The target was a Bacillota protein of the GNAT acetyltransferase family, possibly a single domain of it. Its sequence was: MGTVSLLKIDESTFELAKLAVTEKYQGLKIGRQLMEKCLAVAKEQQVKKIILYTNHRLNAALILYRKFGFQEIPMKQNKYLEADIQMELSF

The site comprised the target's N-terminal strand and a neighboring helix. The binder, an 87-residue miniprotein, began as: DENVSYMYFIFNVDEDTTIEEIIEALREAWREAVRSKAKYVVFEVSDGNASIRVFENVDDVDEDTPLSPEEEEKFRRALRRFLERRR

In silico complex, binder last:
């Protein structure tokens, strides 16, 4: 089972959080399906961008985010203790 | 940063996913939604082809309030129907 959460933090922005795939389901297919659902929800809710916080050591997640067009942006503050990268996808 | 009006939790499942796994994820998601002081939460279970959505109002719910057993059982029944249809 794979899981993800979206937080509507203002009228135009979702934060993508808690992307988790169980070890036996760490295939690209499940991660891709979750991202496609996130984009569908974002369009349904008429948000203009999705942001996320991640870590440079999470290579599989970074590959997935870049594949969907997320780009790294400067992190203005450390919202999460373990996060050192902030990324953004704009529509 | 503290005002989250909606939270969406998406659970992607396959043939090997049990109802118990989904319910445990639901309990964790509910706990997080309440702690985040969300106004509304959406739980979506999807197998890639079809999905079910459950909407809950969490406005003014105390942060330590668990998902009620009655609401959990209602979700279990919906999950059983959903998973049986896909087999």
């Amino acid at each position: 089972m794979g899981t993800v959460s979206l937080l509507k933090i203002d009228e135009s922005t979702f934060e993508l959080a808690k992307l988790a795939v169980t070890e036996k389901y760490q295939g690209l297919k499940i991660g891709r399906q979750l991202m496609e659902k996130c984009l569908a929800v974002a369009k349904e809710q008429q948000v203009k961008k999705i942001i996320l916080y991640t870590n440079h050591r999470l290579n599989a997640a970074l590959i997935l985010y870049r594949k969907f067009g997320f780009q790294e942006i400067p992190m203005k503050q450390n919202k999460y203790l373990e996060a050192d990268i902030q990324m953004e996808l704009s529509f | 940063d503290e005002n989250v009006s909606y939270m969406y939790f998406i659970f992607n499942v396959d043939e090997d996913t049990t109802i118990e796994e989904i319910i445990e994820a639901l309990r964790e998601a509910w706990r997080e939604a309440v702690r985040s002081k969300a106004k509304y939460v959406v739980f979506e279970v999807s197998d890639g082809n079809a999905s079910i959505r459950v909407f809950e109002n969490v406005d003014d719910v105390d942060e330590d309030t668990p998902l009620s057993p009655e609401e959990e059982e209602k979700f279990r029944r919906a999950l059983r129907r959903f998973l049986e249809r896909r087999r």

Every structure here was modelled, and each effect on binding came from calculation rather than experiment. All swaps were made in the binder, and each step was compared with the parent sequence, the best design up to that point.

## Step 1: Position 7

The opening swap put phenylalanine in place of Met7, which lay against target Leu7 from the binder's first strand, the one paired with the target's N-terminal strand. Computed binding went up. The ring kept that contact and added target Ser5, probably because its broad face covered more of the strand. Phe7 was carried forward.

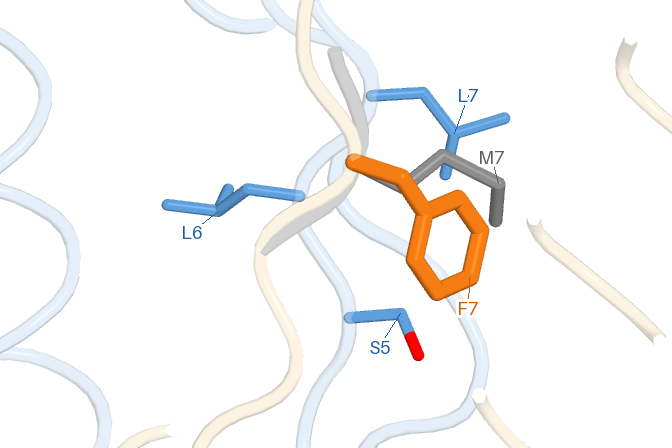
Phenylalanine (orange, new) in place of Met7 (gray, old), beside target Ser5, Leu6 and Leu7 (blue). Dashes in these pictures mark polar contacts in a single prediction; the text goes by what most predictions agree on, which may be fewer bonds.

## Step 2: Positions 8, 12 and 32

Phenylalanine went in place of Tyr8, histidine in place of Asn12 and isoleucine in place of Glu32. Tyr8 had touched target Phe14 and Val41 and hydrogen-bonded to Gln45. Asn12 had bonded to target Gly2 and Gln33, and helical Glu32 had formed a salt bridge with target Lys18.

The result was a predicted loss, with a different pose. Phe8 now paired its backbone with target Val4 instead of Leu6, His12 met target Ile30, and Ile32 had no lasting partner. Removing several polar anchors together may have let the strand slip.

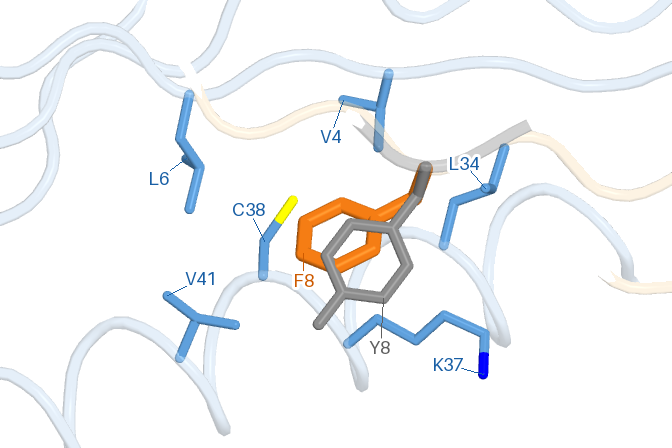
Phenylalanine in place of Tyr8 near target Val4, Leu6 and Val41, with the old binder laid onto the new pose.

## Step 3: Positions 9, 12 and 46

This step placed histidine in place of Phe9, alanine in place of Asn12 and phenylalanine in place of Ser46. Phe9 had rested on target Thr3, Asn12 had contacted target Gly2, Gln33 and Leu34, and Ser46, on the second strand, had only grazed target Lys37.

Together they were predicted to boost binding, and all three were kept. His9 hydrogen-bonded to target Ser5, while Ala12 gave up the Gln33 bond but retained the backbone pairing. Phe46 spread over target Gln33, Leu34 and Lys37, plausibly covering helix surface that serine could not reach, though no swap was tested alone.

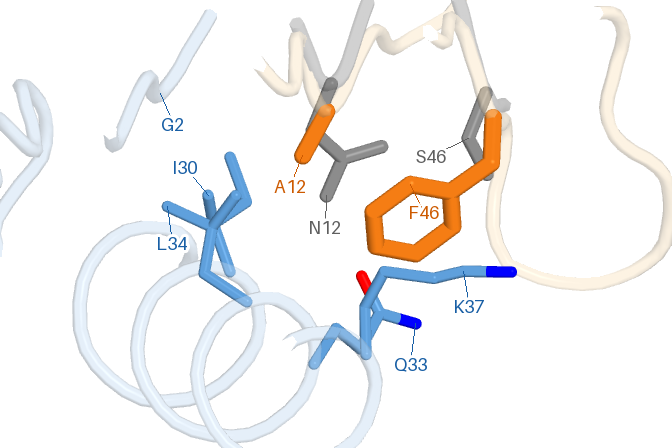
Alanine in place of Asn12 and phenylalanine in place of Ser46, with target Gly2, Gln33, Leu34 and Lys37.

## Step 4: Positions 3, 5 and 11

Next came histidine in place of Asn3, glycine in place of Ser5 and histidine in place of Phe11. Asn3 had brushed target Ile9, and Phe11 the target's first three residues, while Ser5 shared a backbone hydrogen bond with target Lys8.

Computed binding went down sharply. His11 touched target Met1, but His3 and Gly5 held no stable contact, and binder Val4 left target Leu7. Glycine's flexibility may have frayed this end of the paired strands.

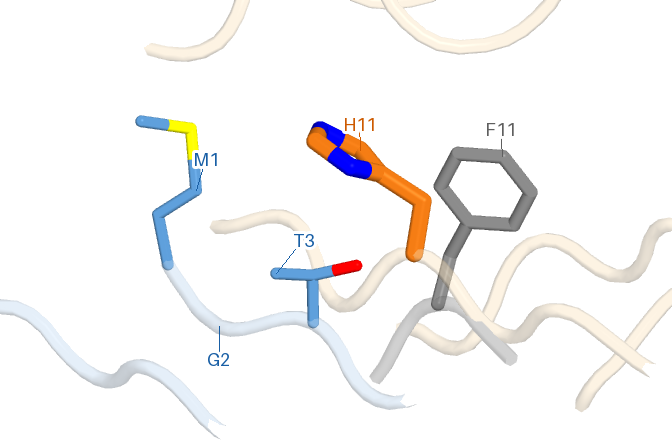
Histidine in place of Phe11, beside target Met1, Gly2 and Thr3.

## Step 5: Positions 6, 7 and 19

The swaps were glutamate in place of Tyr6, methionine in place of Phe7 and valine in place of Ile19. Tyr6 had paired with and leaned on target Lys8, Phe7 had covered target Ser5 and Leu7, and helical Ile19 had no regular target contact.

A predicted loss followed. Glu6 preserved the Lys8 contacts without forming a salt bridge, and Val19 remained uninvolved. Met7 reached only Leu7, so undoing step 1 probably contributed.

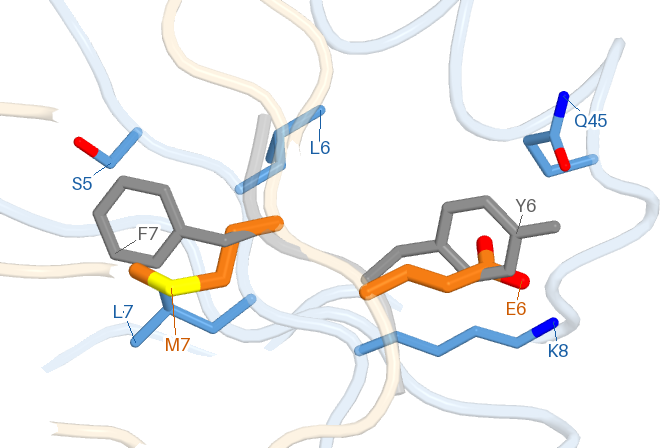
Glutamate in place of Tyr6 and methionine in place of Phe7, with target Ser5, Leu7 and Lys8.

## Step 6: Positions 10, 32 and 48

Leucine was tried in place of Ile10, glutamine in place of Glu32 and glutamate in place of Gly48. Ile10 had sat among target Val4, Leu34 and Lys37, Glu32 had bridged to target Lys18, and the loop residue Gly48 had skimmed target Gln33.

Computed binding went up, and the trio entered the parent sequence. Leu10 traded Leu34 for target Cys38 and Val41, Gln32 still touched Lys18 without the salt bridge, and Glu48 made a new bridge to target Lys29. A closer fit between the target's strand and helix, the new charge pair, or both could explain the gain.

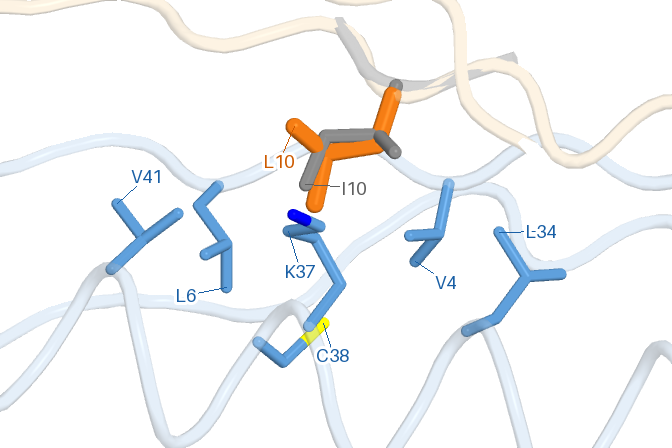
Leucine in place of Ile10, among target Val4, Leu34, Lys37, Cys38 and Val41.

## Step 7: Position 24

A single swap set arginine in place of Glu24, a helix residue with no persistent target contact. Computed binding was essentially unchanged. Arg24 also found no partner, which probably explained why reversing the charge mattered so little. The parent sequence kept Glu24.

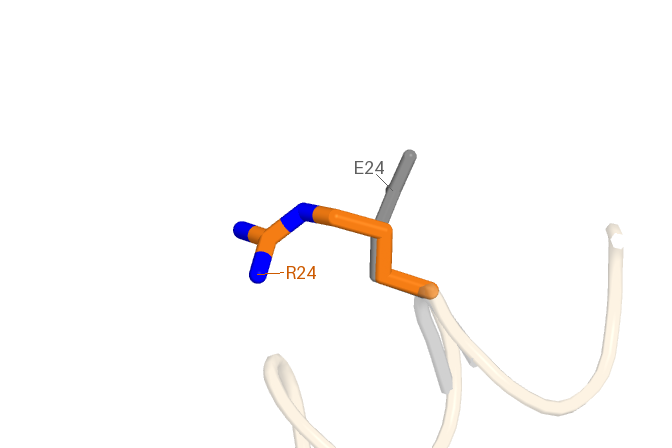
Arginine in place of Glu24, with no target residue close enough to draw.

## Step 8: Position 9

Methionine was tested in place of His9, which touched target Thr3 and hydrogen-bonded to target Ser5. The swap was predicted to diminish binding. Met9 made only glancing contact with target Val4 and Ser5, suggesting that these small hydroxyl-bearing neighbors were better served by a polar ring than by a flexible, nonpolar chain.

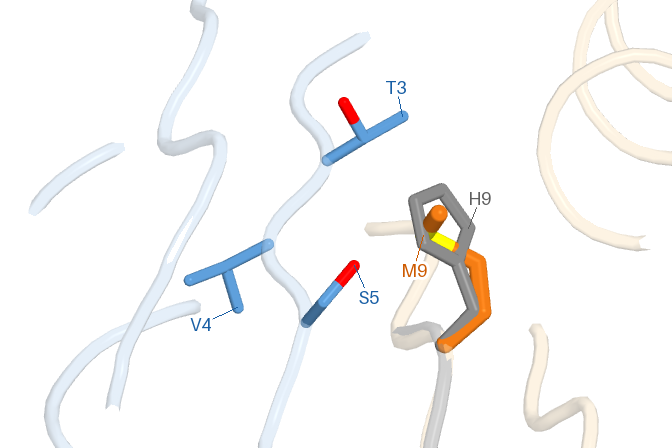
Methionine in place of His9, opposite target Thr3, Val4 and Ser5.

## Step 9: Positions 10, 32 and 48

Here valine stood in place of Leu10, arginine in place of Gln32 and serine in place of Glu48. Leu10 had contacted target Val4, Lys37, Cys38 and Val41, Gln32 had touched target Lys18, and Glu48 had bridged to target Lys29.

Computed binding went down. Arg32 added a hydrogen bond to target Ser5, but Val10 retained only Val4, Ser48 lost Lys29, and binder Tyr8 lost its bond to target Gln45. Both shortened side chains apparently fell short of the target helix.

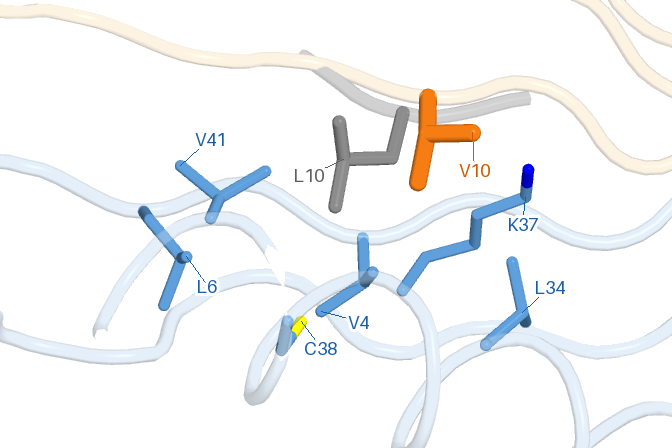
Valine in place of Leu10, with target Val4, Lys37, Cys38 and Val41.

## Step 10: Positions 2, 46 and 53

This variant had aspartate in place of Glu2, glycine in place of Phe46 and lysine in place of Arg53. Glu2 had formed a salt bridge with target Lys79 while lying near the like-charged target Glu15. Phe46 had covered the target helix, and Arg53, on the third strand, had bridged to target Glu44.

The predicted loss was large. Both salt bridges vanished, and Gly46 offered just a backbone hydrogen bond to target Lys37. Losing the ring likely compounded the cost, and the swaps at 2 and 53 suggested that charge needed sufficient reach.

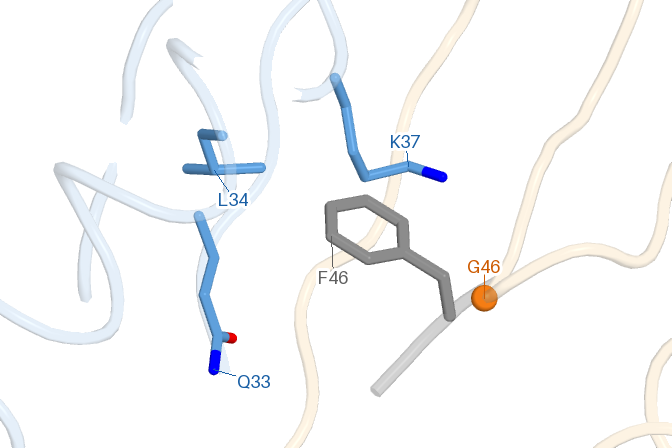
Glycine in place of Phe46, facing target Gln33, Leu34 and Lys37.

## Step 11: Positions 8, 16 and 44

Glutamate was introduced in place of Tyr8, glutamate in place of Asp16 and tyrosine in place of the binder's Glu44. Tyr8 had engaged target Phe14, Val41 and Gln45, and the loop residue Asp16 had no regular partner. Glu44, on the second strand, had bridged to target Lys37.

These swaps were predicted to diminish binding. Glu8 kept its backbone pairing but, of those three, touched only Val41, and Glu16 stayed free. Tyr44 lay on Lys37 and Val41, which apparently could not offset the lost ring and salt bridge.

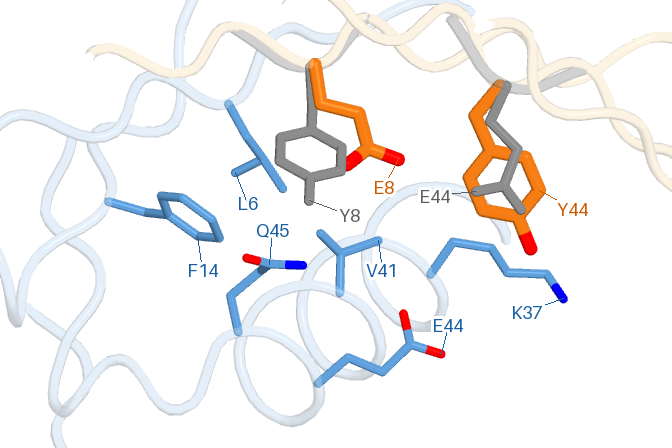
Glutamate in place of Tyr8 and tyrosine in place of binder Glu44, with target Phe14, Lys37, Val41 and Gln45.

## Step 12: Positions 4, 21 and 44

The binder received histidine in place of Val4, isoleucine in place of Glu21 and lysine in place of Glu44. The original residues had contacted target Leu7, Met1 and Lys37, respectively.

Computed binding went down steeply. Ile21 still met Met1, but His4 lost Leu7, and binder Ser5 came unpaired from target Lys8. Lys44 bridged to the target's own Glu44 instead of Lys37. That new pair evidently did not compensate for the lost bridge and loosened strand.

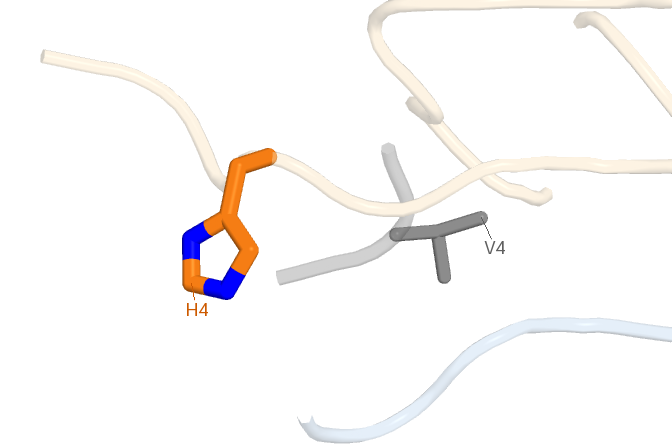
Histidine in place of Val4, with the old binder laid onto the new pose and no target residue near enough to draw.

## Step 13: Positions 6, 10 and 44

Tryptophan in place of Tyr6 was combined with asparagine in place of Leu10 and leucine in place of Glu44. Tyr6 had adjoined target Lys8, Leu10 had nestled between the target's strand and helix, and binder Glu44 had paired with target Lys37.

A large predicted loss resulted. Trp6 preserved the Lys8 contacts, but Asn10 lost target Cys38 and Val41, and Leu44 held nothing consistently. A polar amide in a mostly nonpolar groove and a missing salt bridge were both plausible causes.

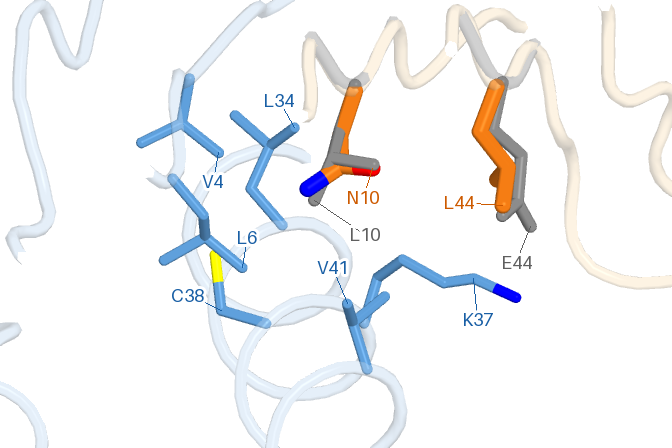
Asparagine in place of Leu10 and leucine in place of binder Glu44, near target Val4, Lys37, Cys38 and Val41.

## Step 14: Positions 6, 10 and 12

Along the first strand, leucine went in place of Tyr6, lysine in place of Leu10 and leucine in place of Ala12. Tyr6 had touched target Lys8, Leu10 had occupied the groove, and Ala12 had fitted against target Ile30 and Leu34.

Computed binding went far down, and no reliable pose emerged. With no contacts to inspect, the cause was uncertain, but Lys10 would have brought positive charge into the groove beside target Lys37, and Leu12 might have crowded the helix.

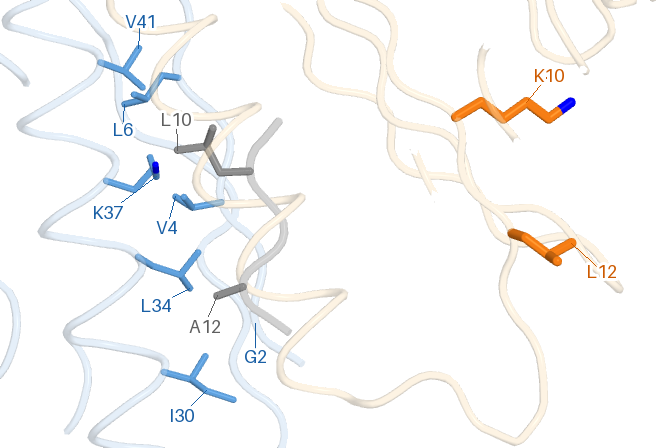
Lysine in place of Leu10 and leucine in place of Ala12, laid onto the earlier pose near target Val4, Ile30, Leu34 and Lys37.

## Step 15: Position 46

The sole swap was methionine in place of Phe46, whose ring lay on target Gln33, Leu34 and Lys37. It brought a predicted loss. Met46 touched the same three residues, so local contacts did not explain the result. Farther away, binder Tyr8 lost target Phe14 and Gln45, hinting that the binder had settled differently.

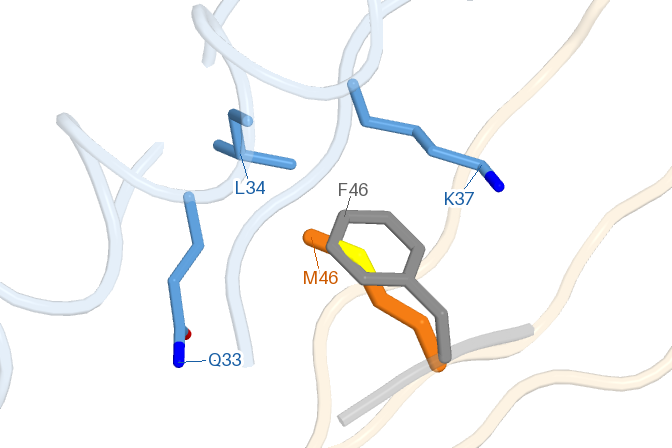
Methionine in place of Phe46, against target Gln33, Leu34 and Lys37.

## Step 16: Positions 16, 22 and 44

Serine appeared in place of Asp16, methionine in place of Ile22 and histidine in place of Glu44. Asp16 had been free of the target, helical Ile22 had just brushed target Met1, and binder Glu44 had bridged to target Lys37.

The combination was predicted to diminish binding. Ser16 and Met22 made only marginal contacts. His44 still touched Lys37 but formed no salt bridge, making the missing negative charge the likeliest cause.

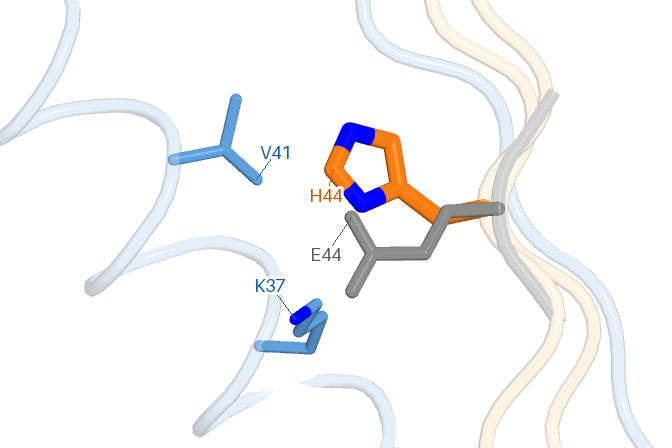
Histidine in place of binder Glu44, beside target Lys37 and Val41.

## Step 17: Positions 2, 8 and 10

This step used tryptophan in place of Glu2 and aspartate in place of both Tyr8 and Leu10. Glu2 had bridged to target Lys79, while Tyr8 and Leu10 had paired with the target strand and shared target Val41.

The predicted loss was severe, and the binder could not be placed with confidence. Two short, charged side chains would probably have filled the nonpolar surface poorly and been costly to strip of water.

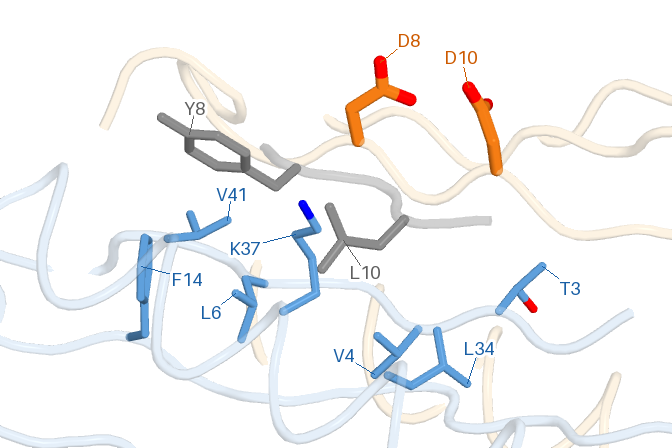
Aspartate in place of Tyr8 and Leu10, laid onto the earlier pose near target Val4, Leu6, Phe14 and Val41.

## Step 18: Position 46

Tryptophan was examined in place of Phe46, the ring covering target Gln33, Leu34 and Lys37. Computed binding went down. Trp46 kept Gln33 and Lys37 but missed Leu34, and binder Tyr8 again lost target Phe14 and Gln45. Since smaller residues had also fared worse, the position seemed to select for shape more than bulk.

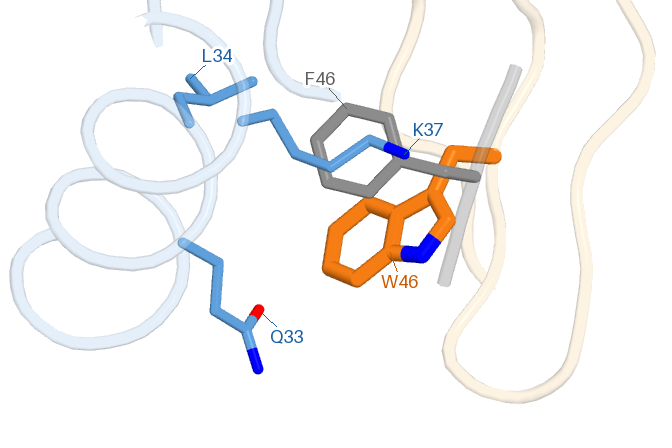
Tryptophan in place of Phe46, with target Gln33, Leu34 and Lys37.

## What the target favored

The best design was the parent sequence from step 6: DENVSYFYHLFAVDEDTTIEEIIEALREAWRQAVRSKAKYVVFEVFDENASIRVFENVDDVDEDTPLSPEEEEKFRRALRRFLERRR

It differed from the start by Phe7, His9, Leu10, Ala12, Gln32, Phe46 and Glu48, and showed a large predicted gain with a confidently modelled interface.

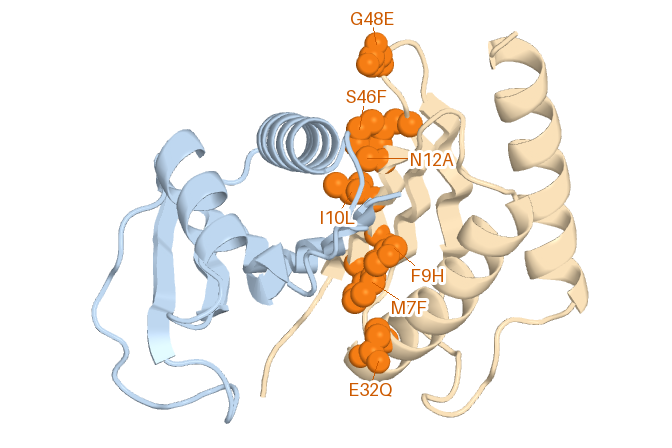
The final complex, with the target pale blue, the binder pale orange and side chains that differ from the start as orange spheres.

The predictions favored a binder strand paired with the target backbone from Gly2 to Lys8. On one face, it carried tyrosine at 8 for target Phe14, Val41 and Gln45, leucine at 10 for the groove, and a small alanine at 12. On the other, Phe7 covered target Leu7 and His9 bonded to target Ser5. Against the target helix, phenylalanine suited position 46 best, while binder Glu44, Glu48 and Arg53 complemented target Lys37, Lys29 and Glu44, respectively.

Only the preferences at 7, 9 and 46 were isolated by single swaps, and the rest were inferred from combinations. On that evidence, the predictions argued against glycine in the pairing strand, charged residues at 8, short or polar ones at 10, and removal of the salt bridges to the target helix.